# Designing a nanobody against adenosylcobinamide kinase

A glutamate on a strand marks this site on adenosylcobinamide kinase from Gloeobacterales cyanobacterium ES-bin-141, placing a negative charge near the hydrophobic side chains of a helix. The binder is a nanobody with three binding loops, CDR1 to CDR3. All structures and effects here are computed predictions, not measurements.

Target sequence (possibly one domain of the protein): MALTLITGPVRSGKSRFAELLATQSALPVTYVATARPDPADLEWAERLSRHQERRPSGWQLIETARHDGSLPEVLTHCQPDQCVLVDSLGTWLADQMLPDDAHEGSLGTQSRLDKQTVQLLDSIRSCAAELILVGEETGWGVVPAYPMGRCFRDRLGKLQQDLAPLTQACYLVVSGYALDLKKLGISVNAPVASGP

Starting nanobody: QVQLQESGGGSVQAGGSLKLSCAASGRSISNDKMGWFRQAPGQDREFVATIAGSGGTVYADSVKGRFTISRDNAKNTGYLQMNSLKPEDTAVYYCAAARRGRYQLLGNIDYWGQGTQVTVSS

Predicted complex (target, then binder):
Amino acid sequence: MALTLITGPVRSGKSRFAELLATQSALPVTYVATARPDPADLEWAERLSRHQERRPSGWQLIETARHDGSLPEVLTHCQPDQCVLVDSLGTWLADQMLPDDAHEGSLGTQSRLDKQTVQLLDSIRSCAAELILVGEETGWGVVPAYPMGRCFRDRLGKLQQDLAPLTQACYLVVSGYALDLKKLGISVNAPVASGP
Amino acid sequence: QVQLQESGGGSVQAGGSLKLSCAASGRSISNDKMGWFRQAPGQDREFVATIAGSGGTVYADSVKGRFTISRDNAKNTGYLQMNSLKPEDTAVYYCAAARRGRYQLLGNIDYWGQGTQVTVSS
Repeated sequence: MALTLITGPVRSGKSRFAELLATQSALPVTYVATARPDPADLEWAERLSRHQERRPSGWQLIETARHDGSLPEVLTHCQPDQCVLVDSLGTWLADQMLPDDAHEGSLGTQSRLDKQTVQLLDSIRSCAAELILVGEETGWGVVPAYPMGRCFRDRLGKLQQDLAPLTQACYLVVSGYALDLKKLGISVNAPVASGP
Repeated sequence: QVQLQESGGGSVQAGGSLKLSCAASGRSISNDKMGWFRQAPGQDREFVATIAGSGGTVYADSVKGRFTISRDNAKNTGYLQMNSLKPEDTAVYYCAAARRGRYQLLGNIDYWGQGTQVTVSS
């Protein structure tokens, strides 16, 4: 499979790096936005407008939180001769957590999120496209005092650990520089098939 | 397992044209990306162009509009048509190939050719 994971903190340049890779794929690109729109959030609207202005005009847009189809459905239906850029896994996870805010931490909520994560991983494994996933590094700061914040960072970190063995390449982007983690790093788990 | 052999290099005067070929052997690379890089004396190897198996292309800004990359999957061969050549195009040109999901601008190249010299005199 042709899978790349790009992770890093906010304002690292990771989205710009992902867009560069998608352009260099030499394939038709589908940009998959996973953030839930908030019409009252002017900062979010301005961010979306800036992203649209920077993207090449020929890219297709799918917004998974706007009834364009779930992320697993989008990935399951991709074709081999396209590039798909998902931005981001973090905003996907936040969207999955939103319906159960009042029940955060319950066994029902955790069971639902587990099933959703398995479904996503299965769709990624079956995706025929050149797939680029943008993640988020959220666990480097102070542990949040509230349960939803802890659940989010724990689950996102686990998801990205589960994805990394499936990737051809995994990048950490910090301060505008991208590090190839599979070339520079050592897996902390059982050896994975990395290389030619 | 894949071998790449360039041909078609040589000397031309500025404004002239050359067409490079890159023949692949060992296996079909019709699903791989093919590309061209070049290296002038004392400089790092730089990206020139890439073409996906499906025919999409990306060019370096310095050659856009003057060079055309193409491929013939039936012949397992890639091409670089170089027009309006300038003295600064003088370099050793290398054919490159990479599997799907590799990005040649990042140096993610699985196979390299041996290189062919292109010299553009003023």

Numbering runs sequentially along each chain rather than following an antibody scheme. Initially, the target's glutamate, Glu130, forms a salt bridge with nanobody Lys33, while CDR3 reaches the helix around target Phe17 and Leu21. Each step alters the current lead, the best design so far, and is compared with it.

## Step 1

Problem: What does Gly107→Tyr do in CDR3?

Solution: It is predicted to destabilize the complex greatly. The glycine has no steady target contact, yet with tyrosine the nanobody cannot be placed reliably. The loop may need glycine's small size or backbone freedom. The starting design remains the current lead.

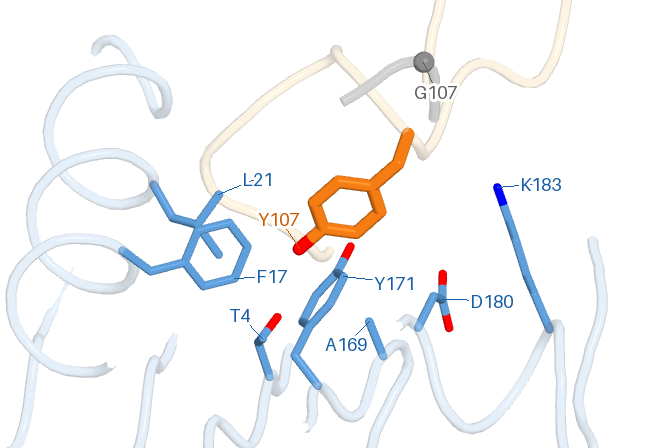
Gly107→Tyr is overlaid on the earlier design's pose near target Phe17, Tyr171 and Lys183, with the old side chain gray, the new one orange and target residues blue. These views use one predicted model apiece and draw its polar contacts as dashes; some don't hold up in repeat predictions, and the text doesn't count them.

## Step 2

Problem: How does Gly56→Asn in CDR2 fare?

Solution: The variant ranks far lower and is dropped. Gly56 only grazes target Ala26, and asparagine leaves the binding arrangement uncertain. So light a contact explains little; perhaps the turn prefers glycine.

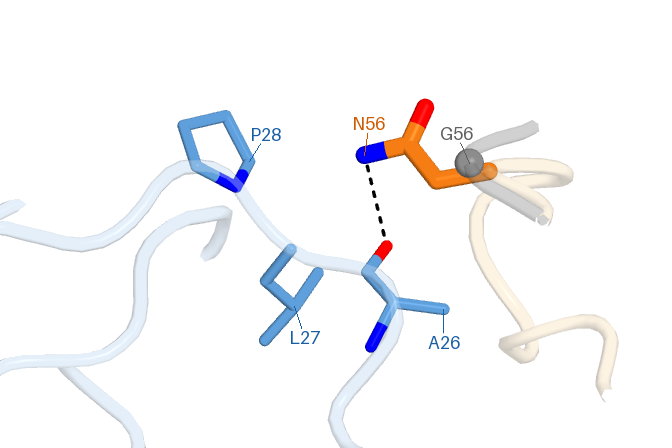
Gly56→Asn is shown with target Ala26, Leu27 and Pro28.

## Step 3

Problem: What follows from Gln104→Met + Leu106→Gln in CDR3?

Solution: The modelled interface improves, and both substitutions enter the current lead. Gln104 has no lasting contact, whereas Met104 brushes target Gln24. Position 106 gives up its packing against target Phe17 and Leu21, but the nanobody's Leu105 now covers both, along with Leu20.

Nanobody Arg100 gains contact with target Ala2 and a salt bridge to Glu130, and nanobody Arg102 hydrogen-bonds to the target's Gln168 backbone. Hydrogen bonds from nanobody Lys33 and the backbones of Arg100 and Gly101 disappear. The loop seems to resettle, and neither substitution can be credited alone.

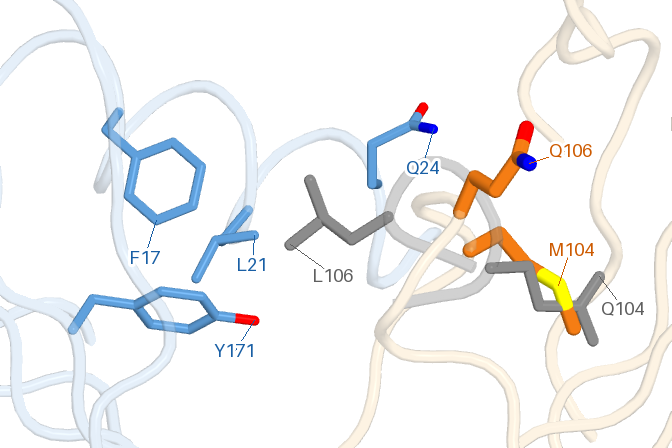
Gln104→Met + Leu106→Gln appear with target Phe17, Leu21, Gln24 and Tyr171.

## Step 4

Problem: What is the effect of Gly101→Thr in CDR3?

Solution: A large predicted loss rules it out. Gly101 lightly touches target Ala2, Leu3, Thr4, Glu130 and Gln168. Threonine yields no dependable docking, plausibly because its branched side chain crowds this close approach.

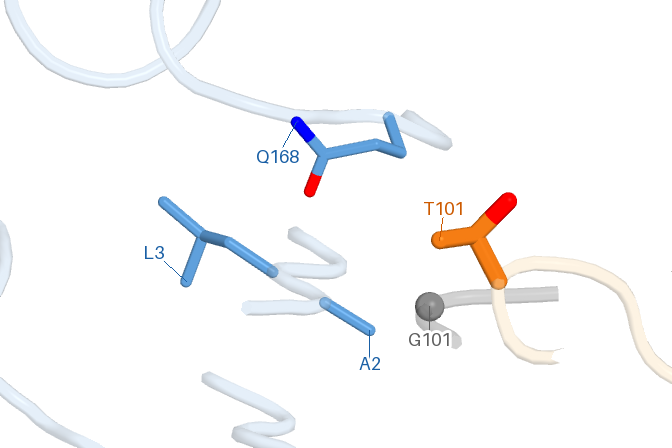
Gly101→Thr is drawn beside target Ala2, Leu3 and Gln168.

## Step 5

Problem: How does Ser54→Leu in CDR2 compare?

Solution: The modelled interaction gets weaker, so serine stays. Both residues rest against target Asp81, but leucine offers that charged group no polar partner, a possible cost. Nanobody Ala52 also loses target Ala26, while nanobody Tyr103 trades packing on target Ser25 for packing and a hydrogen bond at Thr4.

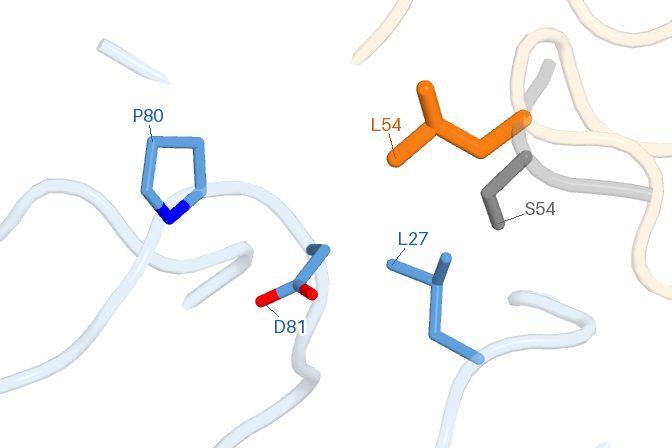
Ser54→Leu is shown with target Leu27, Pro80 and Asp81.

## Step 6

Problem: What happens with Gly101→Trp in CDR3?

Solution: The modelled interface deteriorates sharply, and glycine is retained. Its light contacts around target Thr4 and Glu130 give way to an uncertain placement of the nanobody. As with threonine, lack of room is a likely cause.

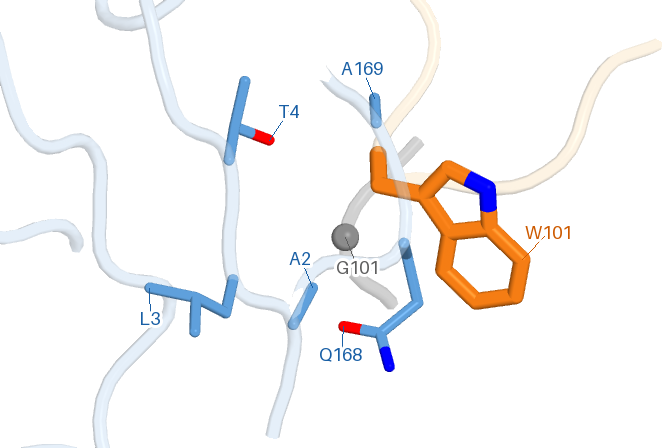
Gly101→Trp appears among target Ala2, Thr4, Gln168 and Ala169.

## Step 7

Problem: Where does Ser54→Trp + Gly107→Ile, spanning CDR2 and CDR3, rank?

Solution: Far lower, so neither is kept. In the current lead, Ser54 meets target Asp81 and Gly107 skims target Asp180 and Lys183; the variant has no convincing fit. Bulk at either position could be responsible, as steps 1 and 5 suggest.

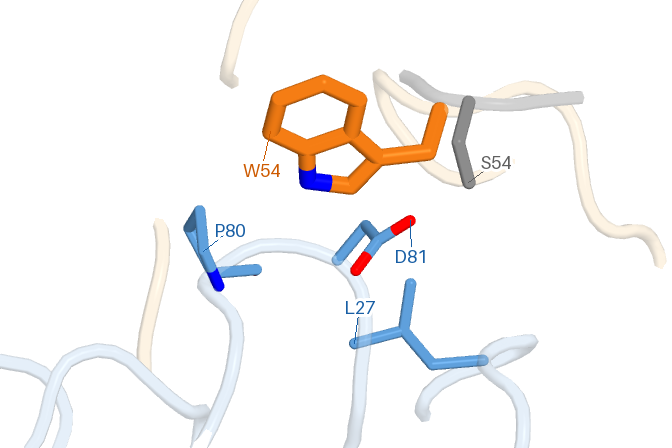
Ser54→Trp is drawn with target Leu27, Pro80 and Asp81.

## Step 8

Problem: What does Arg100→Tyr in CDR3 bring?

Solution: It brings a predicted loss, and arginine stays. Arg100 hydrogen-bonds to the backbones of target Pro80 and Ala128, pairs with Glu130 and leans on Ala2. Tyrosine keeps only the Ala2 contact, and nanobody Ala52 loses target Ala26. A neutral ring apparently cannot replace arginine's several hydrogen-bond donors.

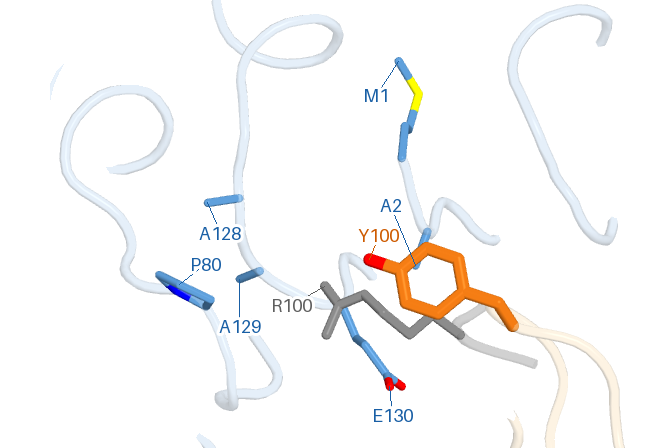
Arg100→Tyr is shown with target Ala2, Pro80, Ala128 and Glu130.

## Step 9

Problem: How does Lys33→Glu + Leu105→Gln, in CDR1 and CDR3, affect the design?

Solution: The pair is predicted to destabilize the complex severely and is discarded. Lys33 lies against target Ser25 and forms a salt bridge with Glu130, while Leu105 covers target Phe17, Leu20 and Leu21. No reliable arrangement survives. Charge repulsion and lost hydrophobic packing are both plausible, and this step cannot separate them.

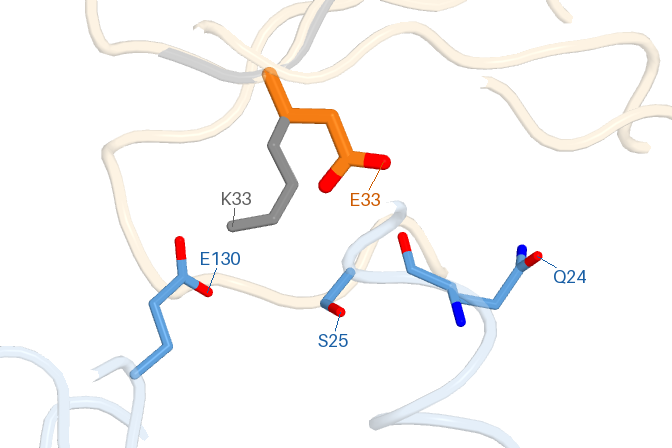
Lys33→Glu is overlaid on the earlier design's pose beside target Gln24, Ser25 and Glu130.

## Step 10

Problem: What comes of Gly56→Glu + Arg102→Tyr, in CDR2 and CDR3?

Solution: The modelled interaction gets much weaker, leaving the current lead unchanged. Gly56 grazes target Ala26 and Arg102 hydrogen-bonds to the target's Gln168 backbone, but the variant cannot be positioned with confidence. Given step 2, losing the glycine might suffice, so tyrosine's own effect remains unknown.

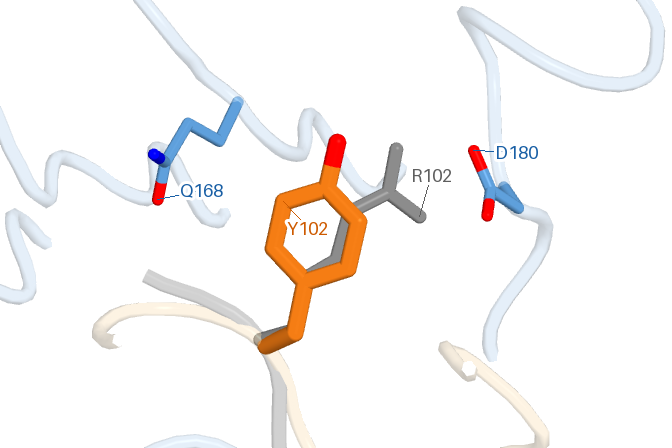
Arg102→Tyr appears with target Gln168 and Asp180.

## Step 11

Problem: How does the design respond to Val58→Gln in CDR2?

Solution: It ranks lower, and valine is kept. Val58 sits against target Ala26, whereas glutamine reaches Thr23 instead. Nanobody Tyr103 gains packing and a hydrogen bond at target Thr4 but leaves Ser25 and Ile132. A compact nonpolar side chain probably suits Ala26 better.

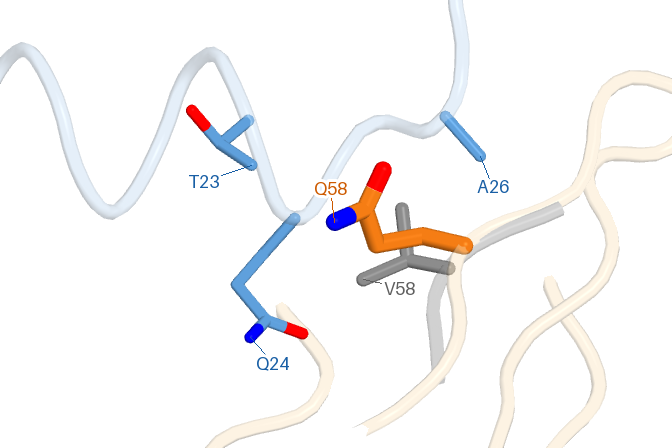
Val58→Gln is drawn with target Thr23, Gln24 and Ala26.

## Step 12

Problem: What does Arg102→Met do in CDR3?

Solution: It gives a predicted gain and joins the current lead. Arginine's hydrogen bond to the target's Gln168 backbone is replaced by methionine packing against that residue. The backbones of nanobody Arg100 and Gly101 regain hydrogen bonds to target Gln168 and Glu130, respectively. Nanobody Tyr103 hydrogen-bonds to target Thr4 and leaves Ser25, while Arg100 loses its salt bridge.

A flexible, uncharged neighbor may let the loop's backbone settle against the target, outweighing the lost charge pair.

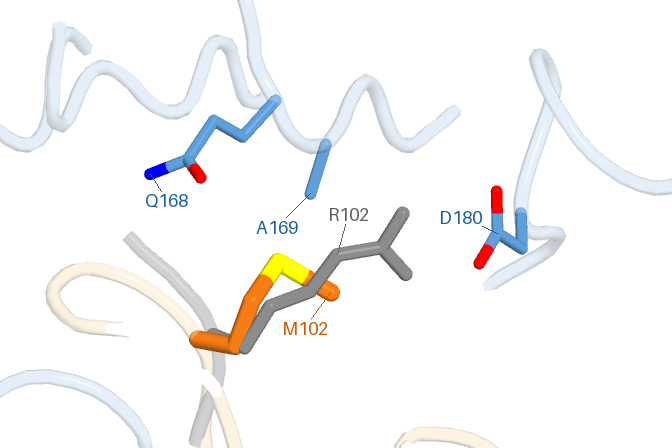
Arg102→Met is shown with target Gln168, Ala169 and Asp180.

## Step 13

Problem: What results from Lys33→Arg in CDR1?

Solution: The substitution is predicted to stabilize the complex and is carried forward. Arginine keeps lysine's packing on target Ser25 and salt bridge to Glu130, and adds a hydrogen bond to the Ser25 backbone. Nanobody Tyr103 leaves target Thr4, settles against Gln24 and Ser25, and hydrogen-bonds to Glu130. Arginine's broad charged tip seems able to serve two partners at once.

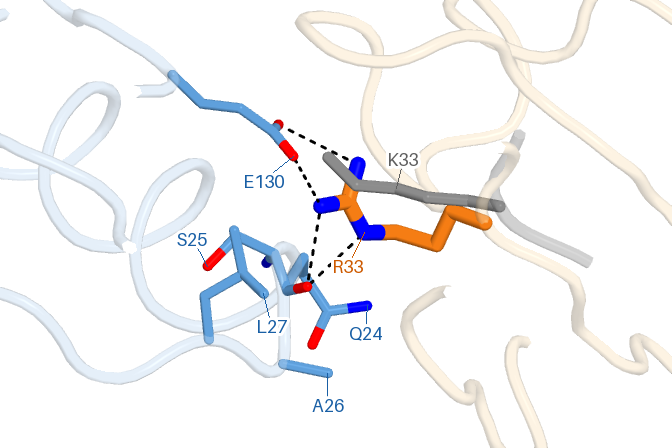
Lys33→Arg appears with target Gln24, Ser25, Ala26 and Glu130.

## Step 14

Problem: How does Met104→His in CDR3 fare?

Solution: The modelled interface deteriorates greatly, so methionine stays. Met104 hydrogen-bonds to target Gln24 through its own backbone, while histidine leaves the docking uncertain. Histidine has the same backbone groups, so this contact does not explain the loss.

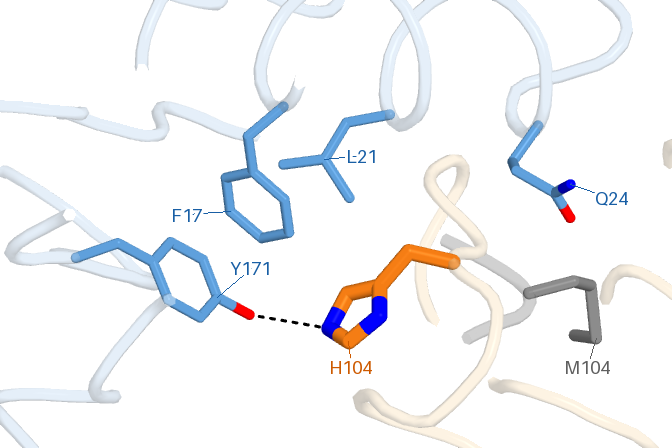
Met104→His is drawn with target Phe17, Leu21, Gln24 and Tyr171.

## Step 15

Problem: Where does Gly101→Arg in CDR3 rank?

Solution: It ranks far lower and is set aside. The Gly101 backbone now hydrogen-bonds to target Thr4 and Glu130. Although arginine could in principle pair with that glutamate, no credible fit emerges. Together with threonine and tryptophan, this points to space or backbone shape as the constraint.

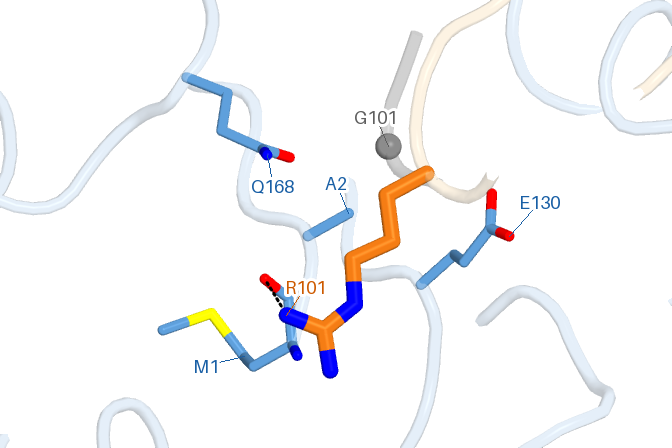
Gly101→Arg is shown with target Ala2, Glu130 and Gln168.

## Step 16

Problem: What follows from Arg33→Ser + Gly101→Ser, in CDR1 and CDR3?

Solution: The predicted loss is large, and neither is adopted. Arg33 engages target Ser25 and Glu130, and Gly101 bonds to target Thr4 and Glu130; the variant has no dependable placement. Serine removes the charge at one position and adds a side chain at the other, and either could be responsible.

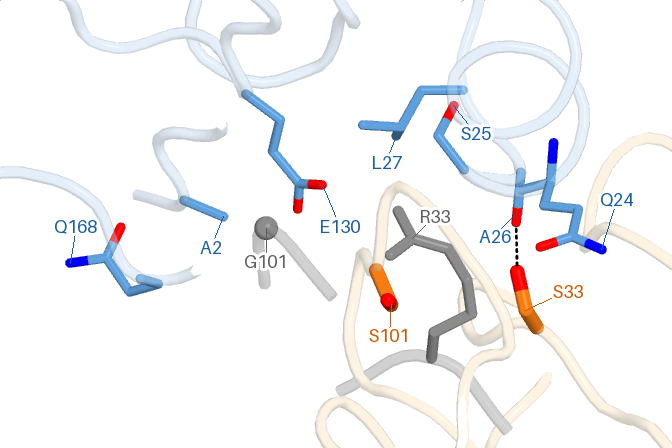
Arg33→Ser + Gly101→Ser appear with target Ser25, Glu130 and Gln168.

## Step 17

Problem: What is the effect of Arg99→Val + Arg100→Tyr in CDR3?

Solution: The modelled interaction gets far weaker, and both arginines stay. Arg99 only brushes target Gln168, while Arg100 contacts target Ala2 and Glu130 and hydrogen-bonds to Pro80, Ala128 and Gln168. The variant cannot be placed reliably. Tyrosine alone costs less in step 8, so valine may add harm, although the current lead differs between the two steps.

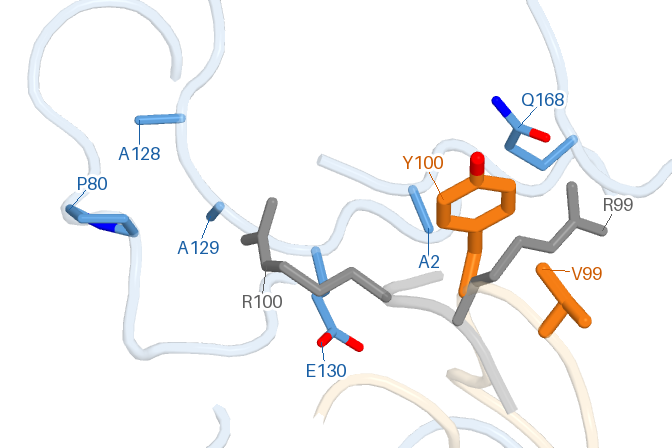
Arg99→Val + Arg100→Tyr are drawn with target Pro80, Ala128, Glu130 and Gln168.

## What the target wants

The best design comes from step 13 and carries Lys33→Arg + Arg102→Met + Gln104→Met + Leu106→Gln. It ranks far higher than the start, with a confidently predicted interface.

Final nanobody: QVQLQESGGGSVQAGGSLKLSCAASGRSISNDRMGWFRQAPGQDREFVATIAGSGGTVYADSVKGRFTISRDNAKNTGYLQMNSLKPEDTAVYYCAAARRGMYMLQGNIDYWGQGTQVTVSS

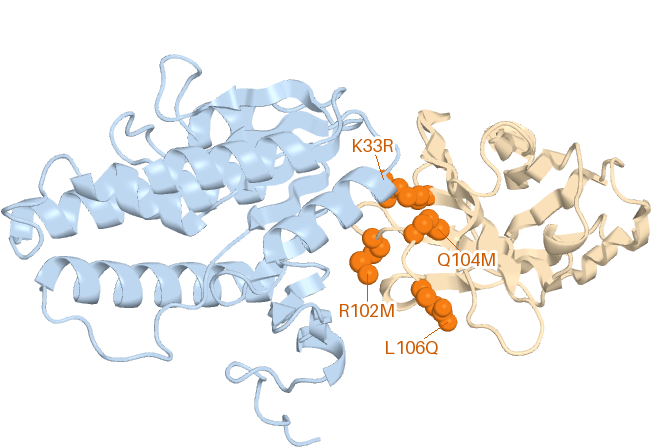
The whole final complex shows the target in pale blue and the nanobody in pale orange, with side chains that differ from the start as orange spheres.

The predictions favor surrounding target Glu130 with nanobody partners: a salt bridge from Arg33 and hydrogen bonds from Tyr103 and the Gly101 backbone. They also favor arginine at nanobody position 100, bonding to the backbones of target Pro80 and Ala128.

Hydrophobic packing complements this network. Nanobody Leu105 covers target Phe17, Leu20 and Leu21, Tyr103 meets target Leu21 and Ile132, and Met102 rests on target Ala169. Nanobody Met104 and Gln106 are supported as a pair, and Asn108 hydrogen-bonds to target Tyr171. In CDR2, the predictions prefer small, polar Ser54 beside target Asp81 and compact Val58 against target Ala26.

They argue against tyrosine at nanobody position 100, histidine at 104 and, in combined substitutions, losing the positive charge at 33. Above all, they favor keeping the nanobody's glycines at 56, 101 and 107, since every variant replacing one ranks far lower.